Target, a bacterial DUF3303 domain-containing protein: MDRYLIVSPHTVEECKKAIHQVHALGYITHFDWGCAVGDHTGWAIIEADSEAEALLVVPSFERPKARAVRLKKFSPEEVRGMHAAS

Starting binder, a 124-residue nanobody: QVQLQESGGGLVQAGGSLKLSCTASGLSSKINEVGWFRQIARKKREFVASIIVKGGITNYLDSVKGRFIISRDDAKNTLYLQMNSLKPEDTAVYYCAAERFEPRFGGIRVSHYWGQGTQVTVSS

In silico complex, binder last:
């Protein structure tokens, strides 16, 4: 299970449809949107087994334009280990 | 154990129709979206159609709009794909799919389930 940032761009005309479908899918509170500030993109943090599975959170009509960025979360212990090795 | 089982595939002449069915068993979790994907030989699986369960919102691949109709029988936990005006380019293995999306503190957890697939062959 890996952690992904979803980047889901859409056109200004698609904004309401995207928001409506994400709401119907049950996770509107877990998407952040740039539409009101002129960047027509939705972002979400996803836990999934693959990039392809993570992208399934994007409504199908805009999914071809979306991408998933695999993320690493660092613990304080891991950061201290980096310093010690240098 | 979650199982999705497709049926209704086969050989059909161009212009013909088929109706695919998908029955689900072992699903104890809420499912948010159900749908169909297809895999044309040597290509990636592509989205065909889906229903967002809440509100019954349907989406279709542009090339199948007006020819394919997705539907669901809630009482039987069965998903259908009526395929009309079939073309040779619709030849593929068709997969039933179900997705559960769990909003959690710090993210959304995705669970995805596939069927085994059913072959649809459209002869010219």
């Amino acid at each position: 299970m890996d952690r992904y940032l979803i980047v889901s761009p859409h056109t200004v005309e698609e904004c309401k449809k995207a928001i409506h479908q994400v709401h119907a899918l049950g996770y509107i509170t877990h998407f952040d949107w740039g539409c009101a500030v002129g960047d027509h993109t939705g972002w979400a943090i996803i836990e999934a087994d693959s990039e392809a599975e993570a992208l399934l959170v994007v409504p199908s009509f805009e999914r071809p334009k979306a991408r998933a960025v695999r993320l690493k979360k660092f613990s304080p212990e891991e950061v201290r280990g980096m310093h010690a090795a240098s | 154990q979650v199982q999705l089982q497709e049926s209704g595939g086969g050989l059909v002449q161009a212009g013909g129709s088929l109706k695919l069915s998908c029955t689900a068993s072992g699903l104890s979790s809420k499912i948010n979206e159900v749908g169909w994907f297809r895999q044309i030989a040597r290509k990636k699986r592509e989205f065909v159609a889906s229903i967002i369960v809440k509100g019954g919102i349907t989406n279709y691949l542009d090339s199948v709009k007006g020819r394919f109709i997705i539907s669901r029988d809630d009482a039987k936990n069965t998903l259908y794909l009526q395929m009309n005006s079939l073309k040779p380019e619709d030849t593929a293995v068709y997969y039933c799919a179900a997705e559960r999306f769990e909003p959690r503190f710090g993210g959304i957890r995705v669970s995805h389930y596939w069927g085994q697939g059913t072959q649809v062959t459209v002869s010219s």

The site comprised target helix residues including Q21, A24, L25, E53, L56 and V57, loop residues including Y27, H30, F31 and S60, and the strand from A44 to A48. The binder's CDR3 paired with that strand, while CDR1 and CDR2 lay near target L25. Numbering is sequential along each chain rather than by an antibody scheme. All structures and binding outcomes were computed, not measured. Each mutant was built on and compared with the template, the best design so far, initially the starting binder.

K54V with I108K was predicted to impair binding severely, and no reliable pose emerged. Binder K54 had only grazed target A24, whereas I108 had packed against target Y27, H30, F31 and I46. Placing a charge in that largely hydrophobic pocket was the likelier cause.

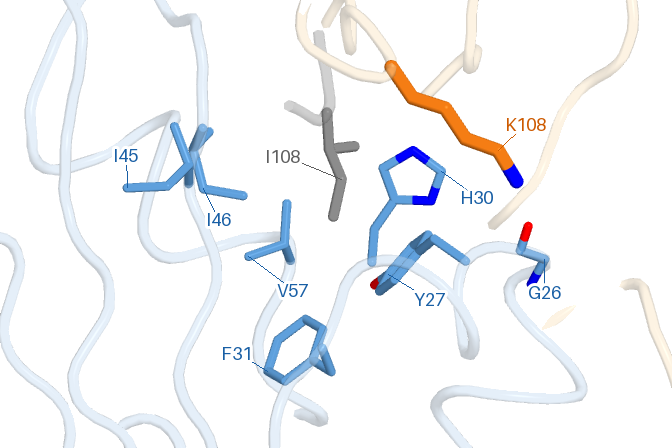
I108K laid onto the template pose near target Y27, H30, F31 and I46, with the old side chain gray, the new one orange and target residues blue. Dashes in these pictures mark polar contacts in a single prediction; some don't hold up in repeat predictions, and the text doesn't count them.

S50H with P103H underperformed badly in silico. Binder S50 had scarcely reached target S60, and P103 had rested on target H30. With no dependable model of the complex, crowding at position 50 could not be distinguished from loss of proline's restraint on CDR3.

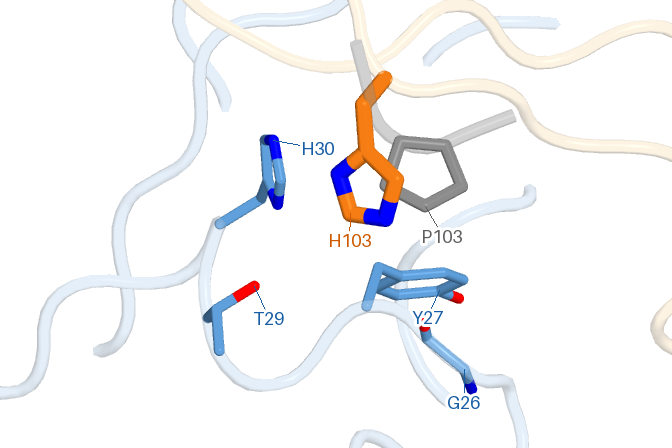
P103H laid onto the template pose beside target Y27 and H30.

I57V with N59A gave a large predicted loss and left the binding mode unresolved. Binder I57 had packed on target H20 and Q21, and N59 had hydrogen-bonded to Q21. Shortening both side chains may have loosened CDR2's hold on this helix.

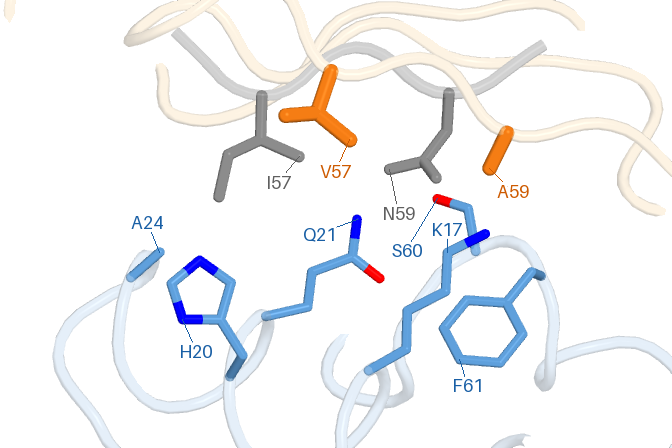
N59A and I57V near target H20, Q21 and S60.

The mutant carrying N32L and I108F was predicted to bind far more weakly and could not be placed with confidence. Leucine lacked the amide through which binder N32 had hydrogen-bonded to the backbone of target L25. Phenylalanine kept position 108 hydrophobic but may have been too bulky for the pocket.

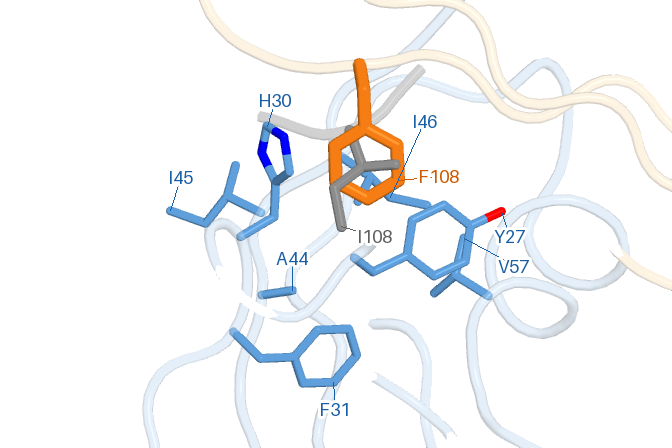
I108F among target Y27, H30, F31 and I46.

With N32I and G107L, the modelled interface deteriorated sharply and no trustworthy pose remained. The side chain that bonded to target L25 was again removed, while leucine added bulk where binder G107 had lightly touched target H30 and I45. Either mutation could have been responsible.

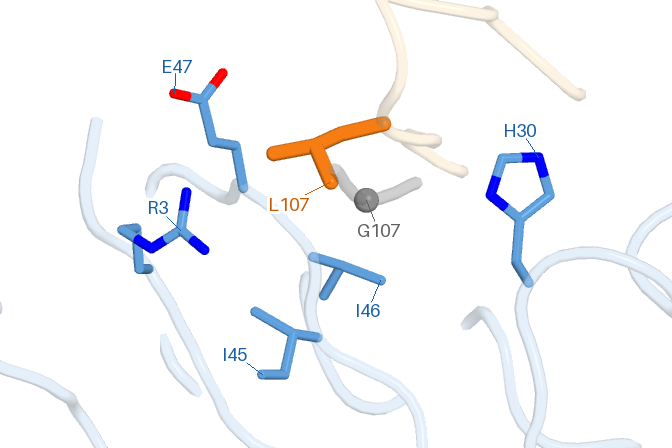
G107L near target H30, I45 and E47.

S50L with R109Y was predicted to impair binding. Binder L50 only brushed target S60 and R63, and Y109 packed on target M1 as arginine had. Elsewhere, binder E33 gained a salt bridge to target R63 and N59 a hydrogen bond to target S60, but H112 lost its packing on target E53. These mixed changes did not clearly explain the loss.

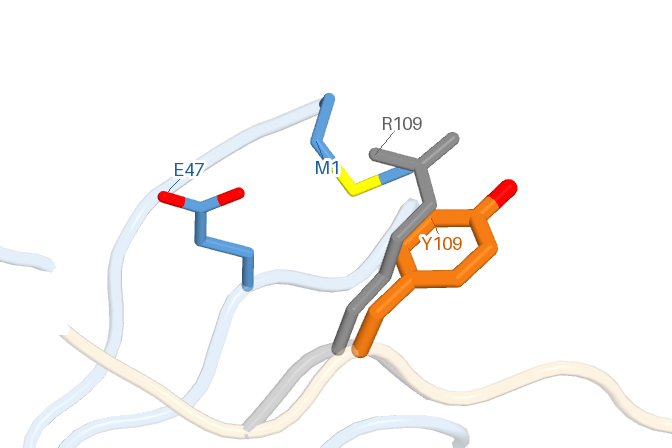
R109Y beside target M1 and E47.

F101I with R109Y produced a large predicted loss, with no credible pose. The ring of binder F101 had spanned target L25, Y27, L56 and V57. Because the preceding mutant had stayed docked with R109Y, removal of that ring was the more plausible cause.

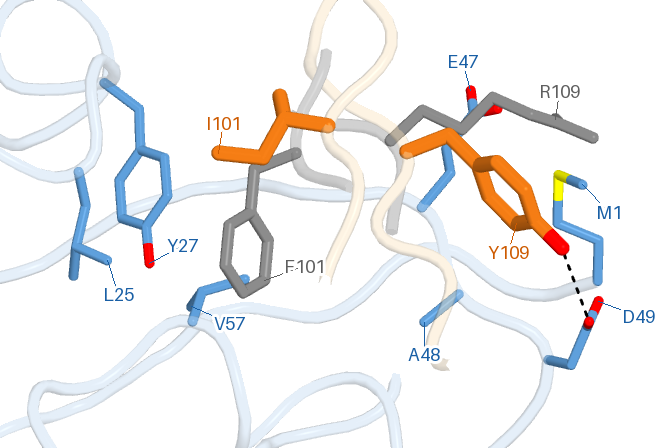
F101I and R109Y with target L25, Y27, V57, M1 and E47.

I108V with H112R underperformed by a wide margin in silico, and its placement was uncertain. Valine offered one carbon fewer to the pocket around target F31 and I46. Arginine might have paired with target E53, but its long, charged side chain may have suited neighbouring L56 poorly; binder H112 had packed on both.

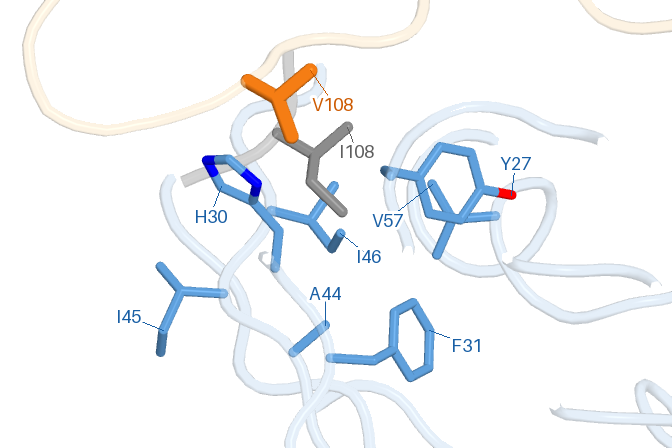
I108V laid onto the template pose among target Y27, F31 and I46.

E33Q with I52L was predicted to weaken binding greatly. Binder E33 had packed on target L25, whereas Q33 only skimmed L25 and Y27. Binder I52 had covered target Q21, A24 and L25, but L52 kept only L25. Although binder V110 gained target V57, the bond from N59 to target Q21 disappeared, as did the packing of E99 on target L56 and F101 on target L25. Even conservative mutations thus appeared able to shift the fit.

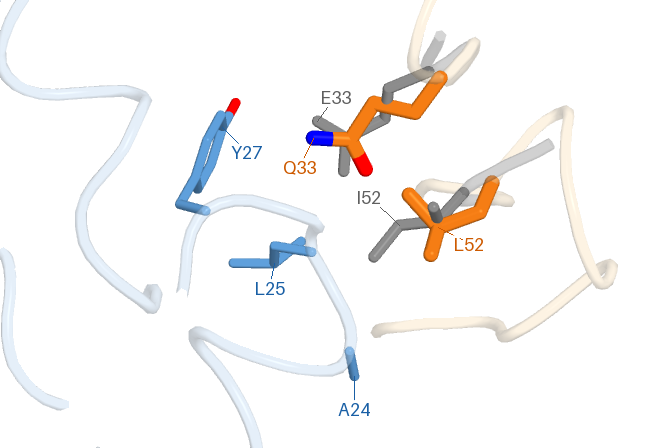
I52L and E33Q near target A24, L25 and Y27, with the template laid onto the mutant pose.

I52V with R109Y also showed a large predicted loss and yielded no reliable complex. Since R109Y had been compatible with docking before, the result suggested that valine was too short to replace binder I52 against target Q21, A24 and L25.

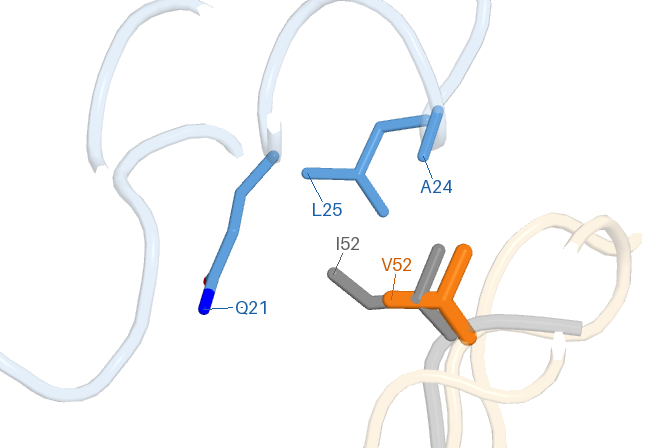
I52V laid onto the template pose beside target Q21, A24 and L25.

F101Y with H112V was predicted to improve binding. Binder Y101 preserved the ring's packing on target L25, Y27, L56 and V57 and added a hydrogen bond to the L56 backbone. V112 packed on target E53 and L56, as histidine had. The added bond offered a plausible explanation, although valine may also have contributed. This mutant became the template.

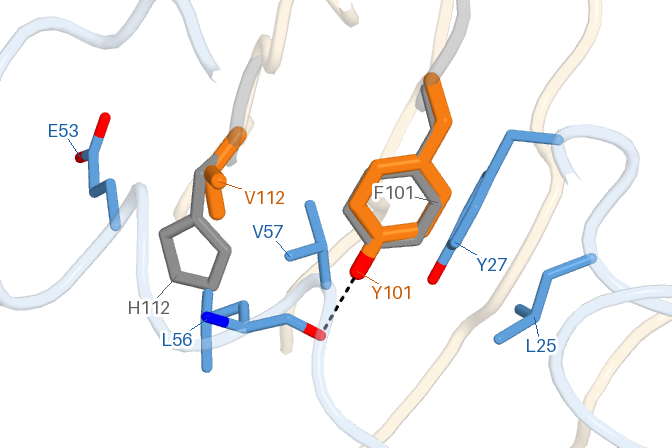
F101Y and H112V against target L25, Y27, E53, L56 and V57.

I108H with R109L was predicted to bind much more weakly, and no convincing pose was found. Histidine put a polar ring in the pocket that binder I108 had filled, while leucine replaced the arginine lying on target M1. The loss was consistent with a pocket selective for isoleucine, though the mutations were not separated.

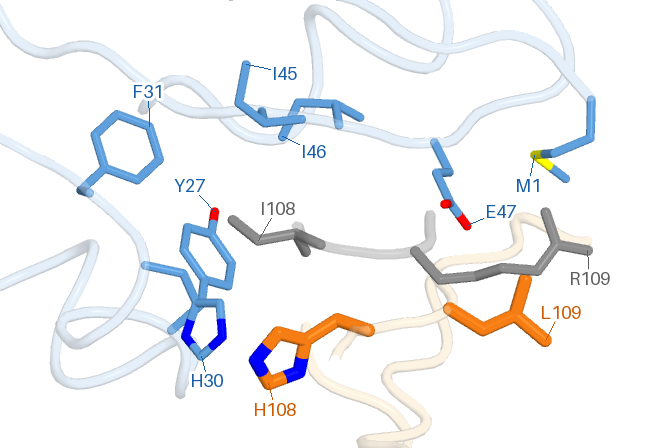
I108H and R109L laid onto the template pose near target F31, I46, M1 and E47.

R104L with G107V outperformed the template in silico. Binder V107 packed along target I45, I46 and E47, where glycine had offered little contact. L104 kept the backbone hydrogen bond to target H30 but gave up arginine's salt bridge to target E47, which binder R109 took over. Binder G106 lost its backbone bond to target R3. Better packing on the strand probably outweighed that loss, and both mutations were carried forward.

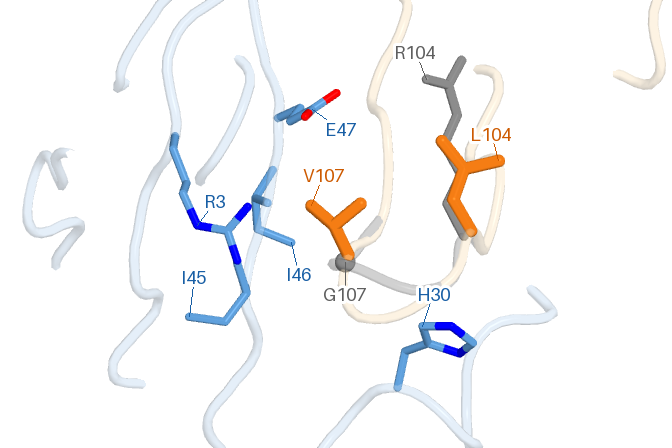
G107V and R104L near target H30, I45, I46 and E47.

N32L with Y101L caused a steep deterioration of the modelled interface. Binder L32 packed on target L25 without the former hydrogen bond. L101 retained only target Y27, losing L25, L56, V57 and the bond to the L56 backbone. Binder L104 also lost its bond to target H30, and I108 its contact with target F31, suggesting a wider disturbance of CDR3.

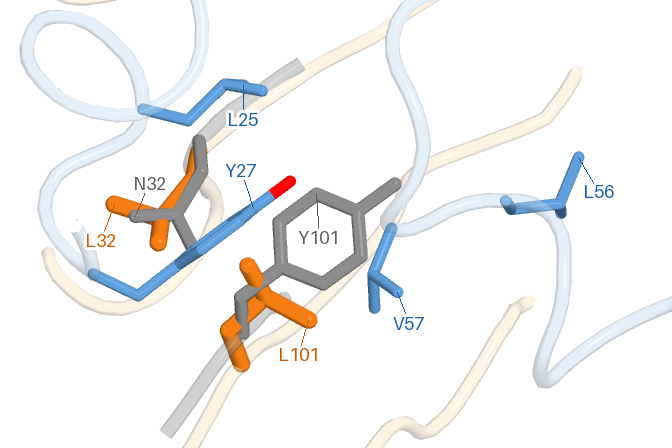
Y101L and N32L near target L25, Y27, L56 and V57.

S28I with E99I brought a predicted gain. Binder position 28 had no persistent target contact before or after, while I99 packed on target L56 as glutamate had. The contacts alone did not explain the gain, but a hydrocarbon side chain plausibly suited that leucine better than a carboxylate. The template acquired both mutations.

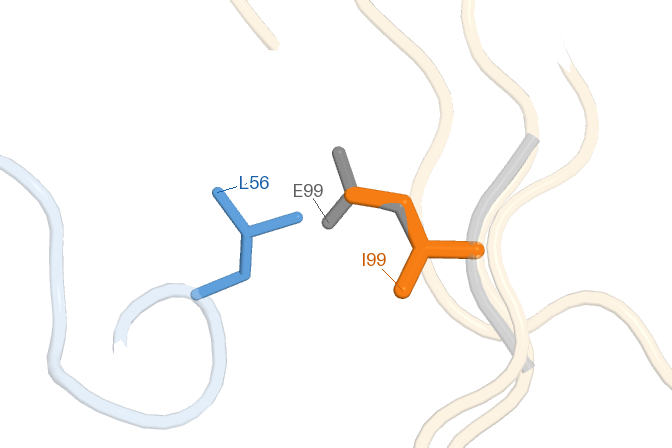
E99I beside target L56.

N59T with Y101V was predicted to impair binding strongly. Binder T59 exchanged the hydrogen bond to target Q21 for one to S60 and packed on target S60 and F61. V101 reached only target Y27. Binder E33 gained a salt bridge to target R63 and V110 packed on target V57, but these apparently could not offset the lost contacts.

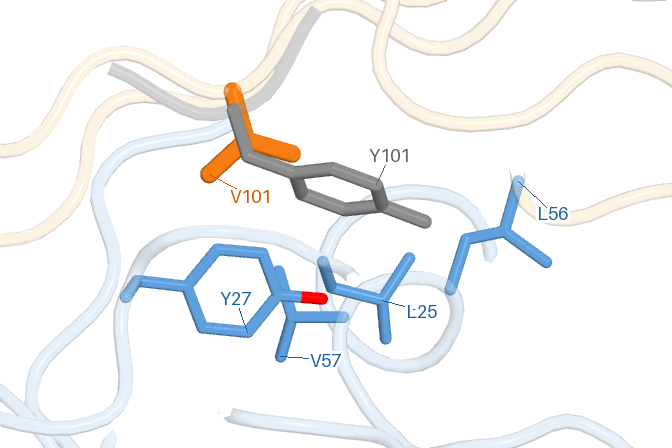
Y101V near target L25, Y27, L56 and V57.

Y101P with V107I underperformed in silico. Binder I107 kept valine's contacts with target I45, I46 and E47, whereas P101 held only target Y27, pointing to loss of the tyrosine as the main cost. Binder E33 again gained target R63, and V110 target V57. The contacts did not show why this loss was smaller than those of the other mutants lacking an aromatic ring at 101.

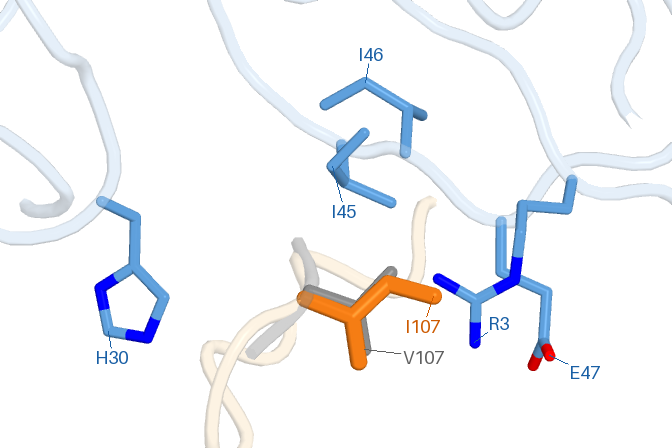
V107I along target I45, I46 and E47.

I57Q with P103S led to a large predicted loss. Binder Q57 made only glancing contact with target Q21, on which isoleucine had packed. S103 merely brushed target G26 and H30, replacing proline's packing on H30, and binder N32 lost its bond to target L25. The more polar, flexible replacements seemed to loosen both loops.

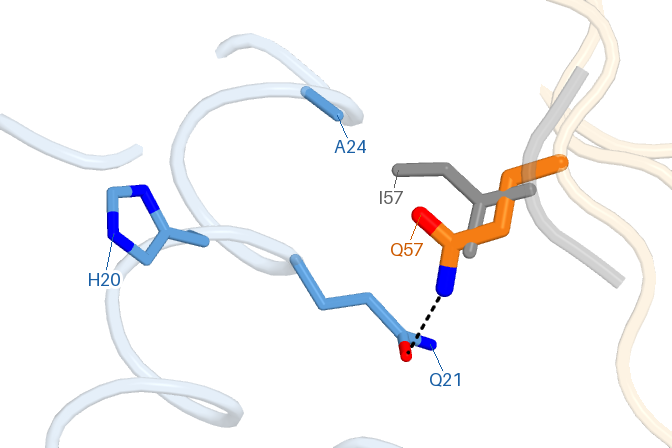
I57Q near target H20, Q21 and A24.

The best design carried S28I, E99I, F101Y, R104L, G107V and H112V. It had a confidently modelled interface and was predicted to bind far more tightly than the starting binder.

Final sequence: QVQLQESGGGLVQAGGSLKLSCTASGLISKINEVGWFRQIARKKREFVASIIVKGGITNYLDSVKGRFIISRDDAKNTLYLQMNSLKPEDTAVYYCAAIRYEPLFGVIRVSVYWGQGTQVTVSS

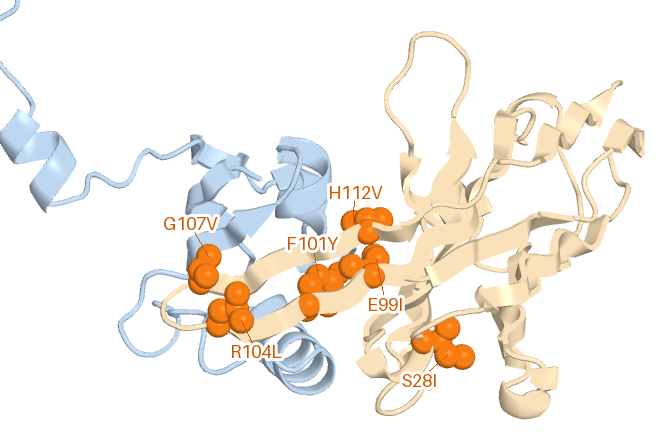
The final complex, with the target pale blue, the binder pale orange and side chains differing from the start shown as orange spheres.

Overall, the predictions favored a CDR3 that combined strand pairing with closely fitted hydrophobic side chains. Binder I108 and V110 made backbone bonds to the target strand at I45 and E47, with I108 filling the pocket of target Y27, H30, F31 and I46. Position 101 called for an aromatic ring across target L25, Y27, L56 and V57, preferably tyrosine for its bond to the L56 backbone. The improved designs placed binder V107 on the strand and I99 and V112 on target L56, with R109 pairing with target E47.

Around this core, the predictions favored keeping binder N32 and N59 for hydrogen bonds to target L25 and Q21, I52 and I57 for packing on that helix, and P103 against target H30. They disfavored non-aromatic residues at 101, loss of the N32 amide, and changes in size, shape or polarity at 108 and 52. Because every mutant carried two mutations, these preferences for individual positions remained inferences.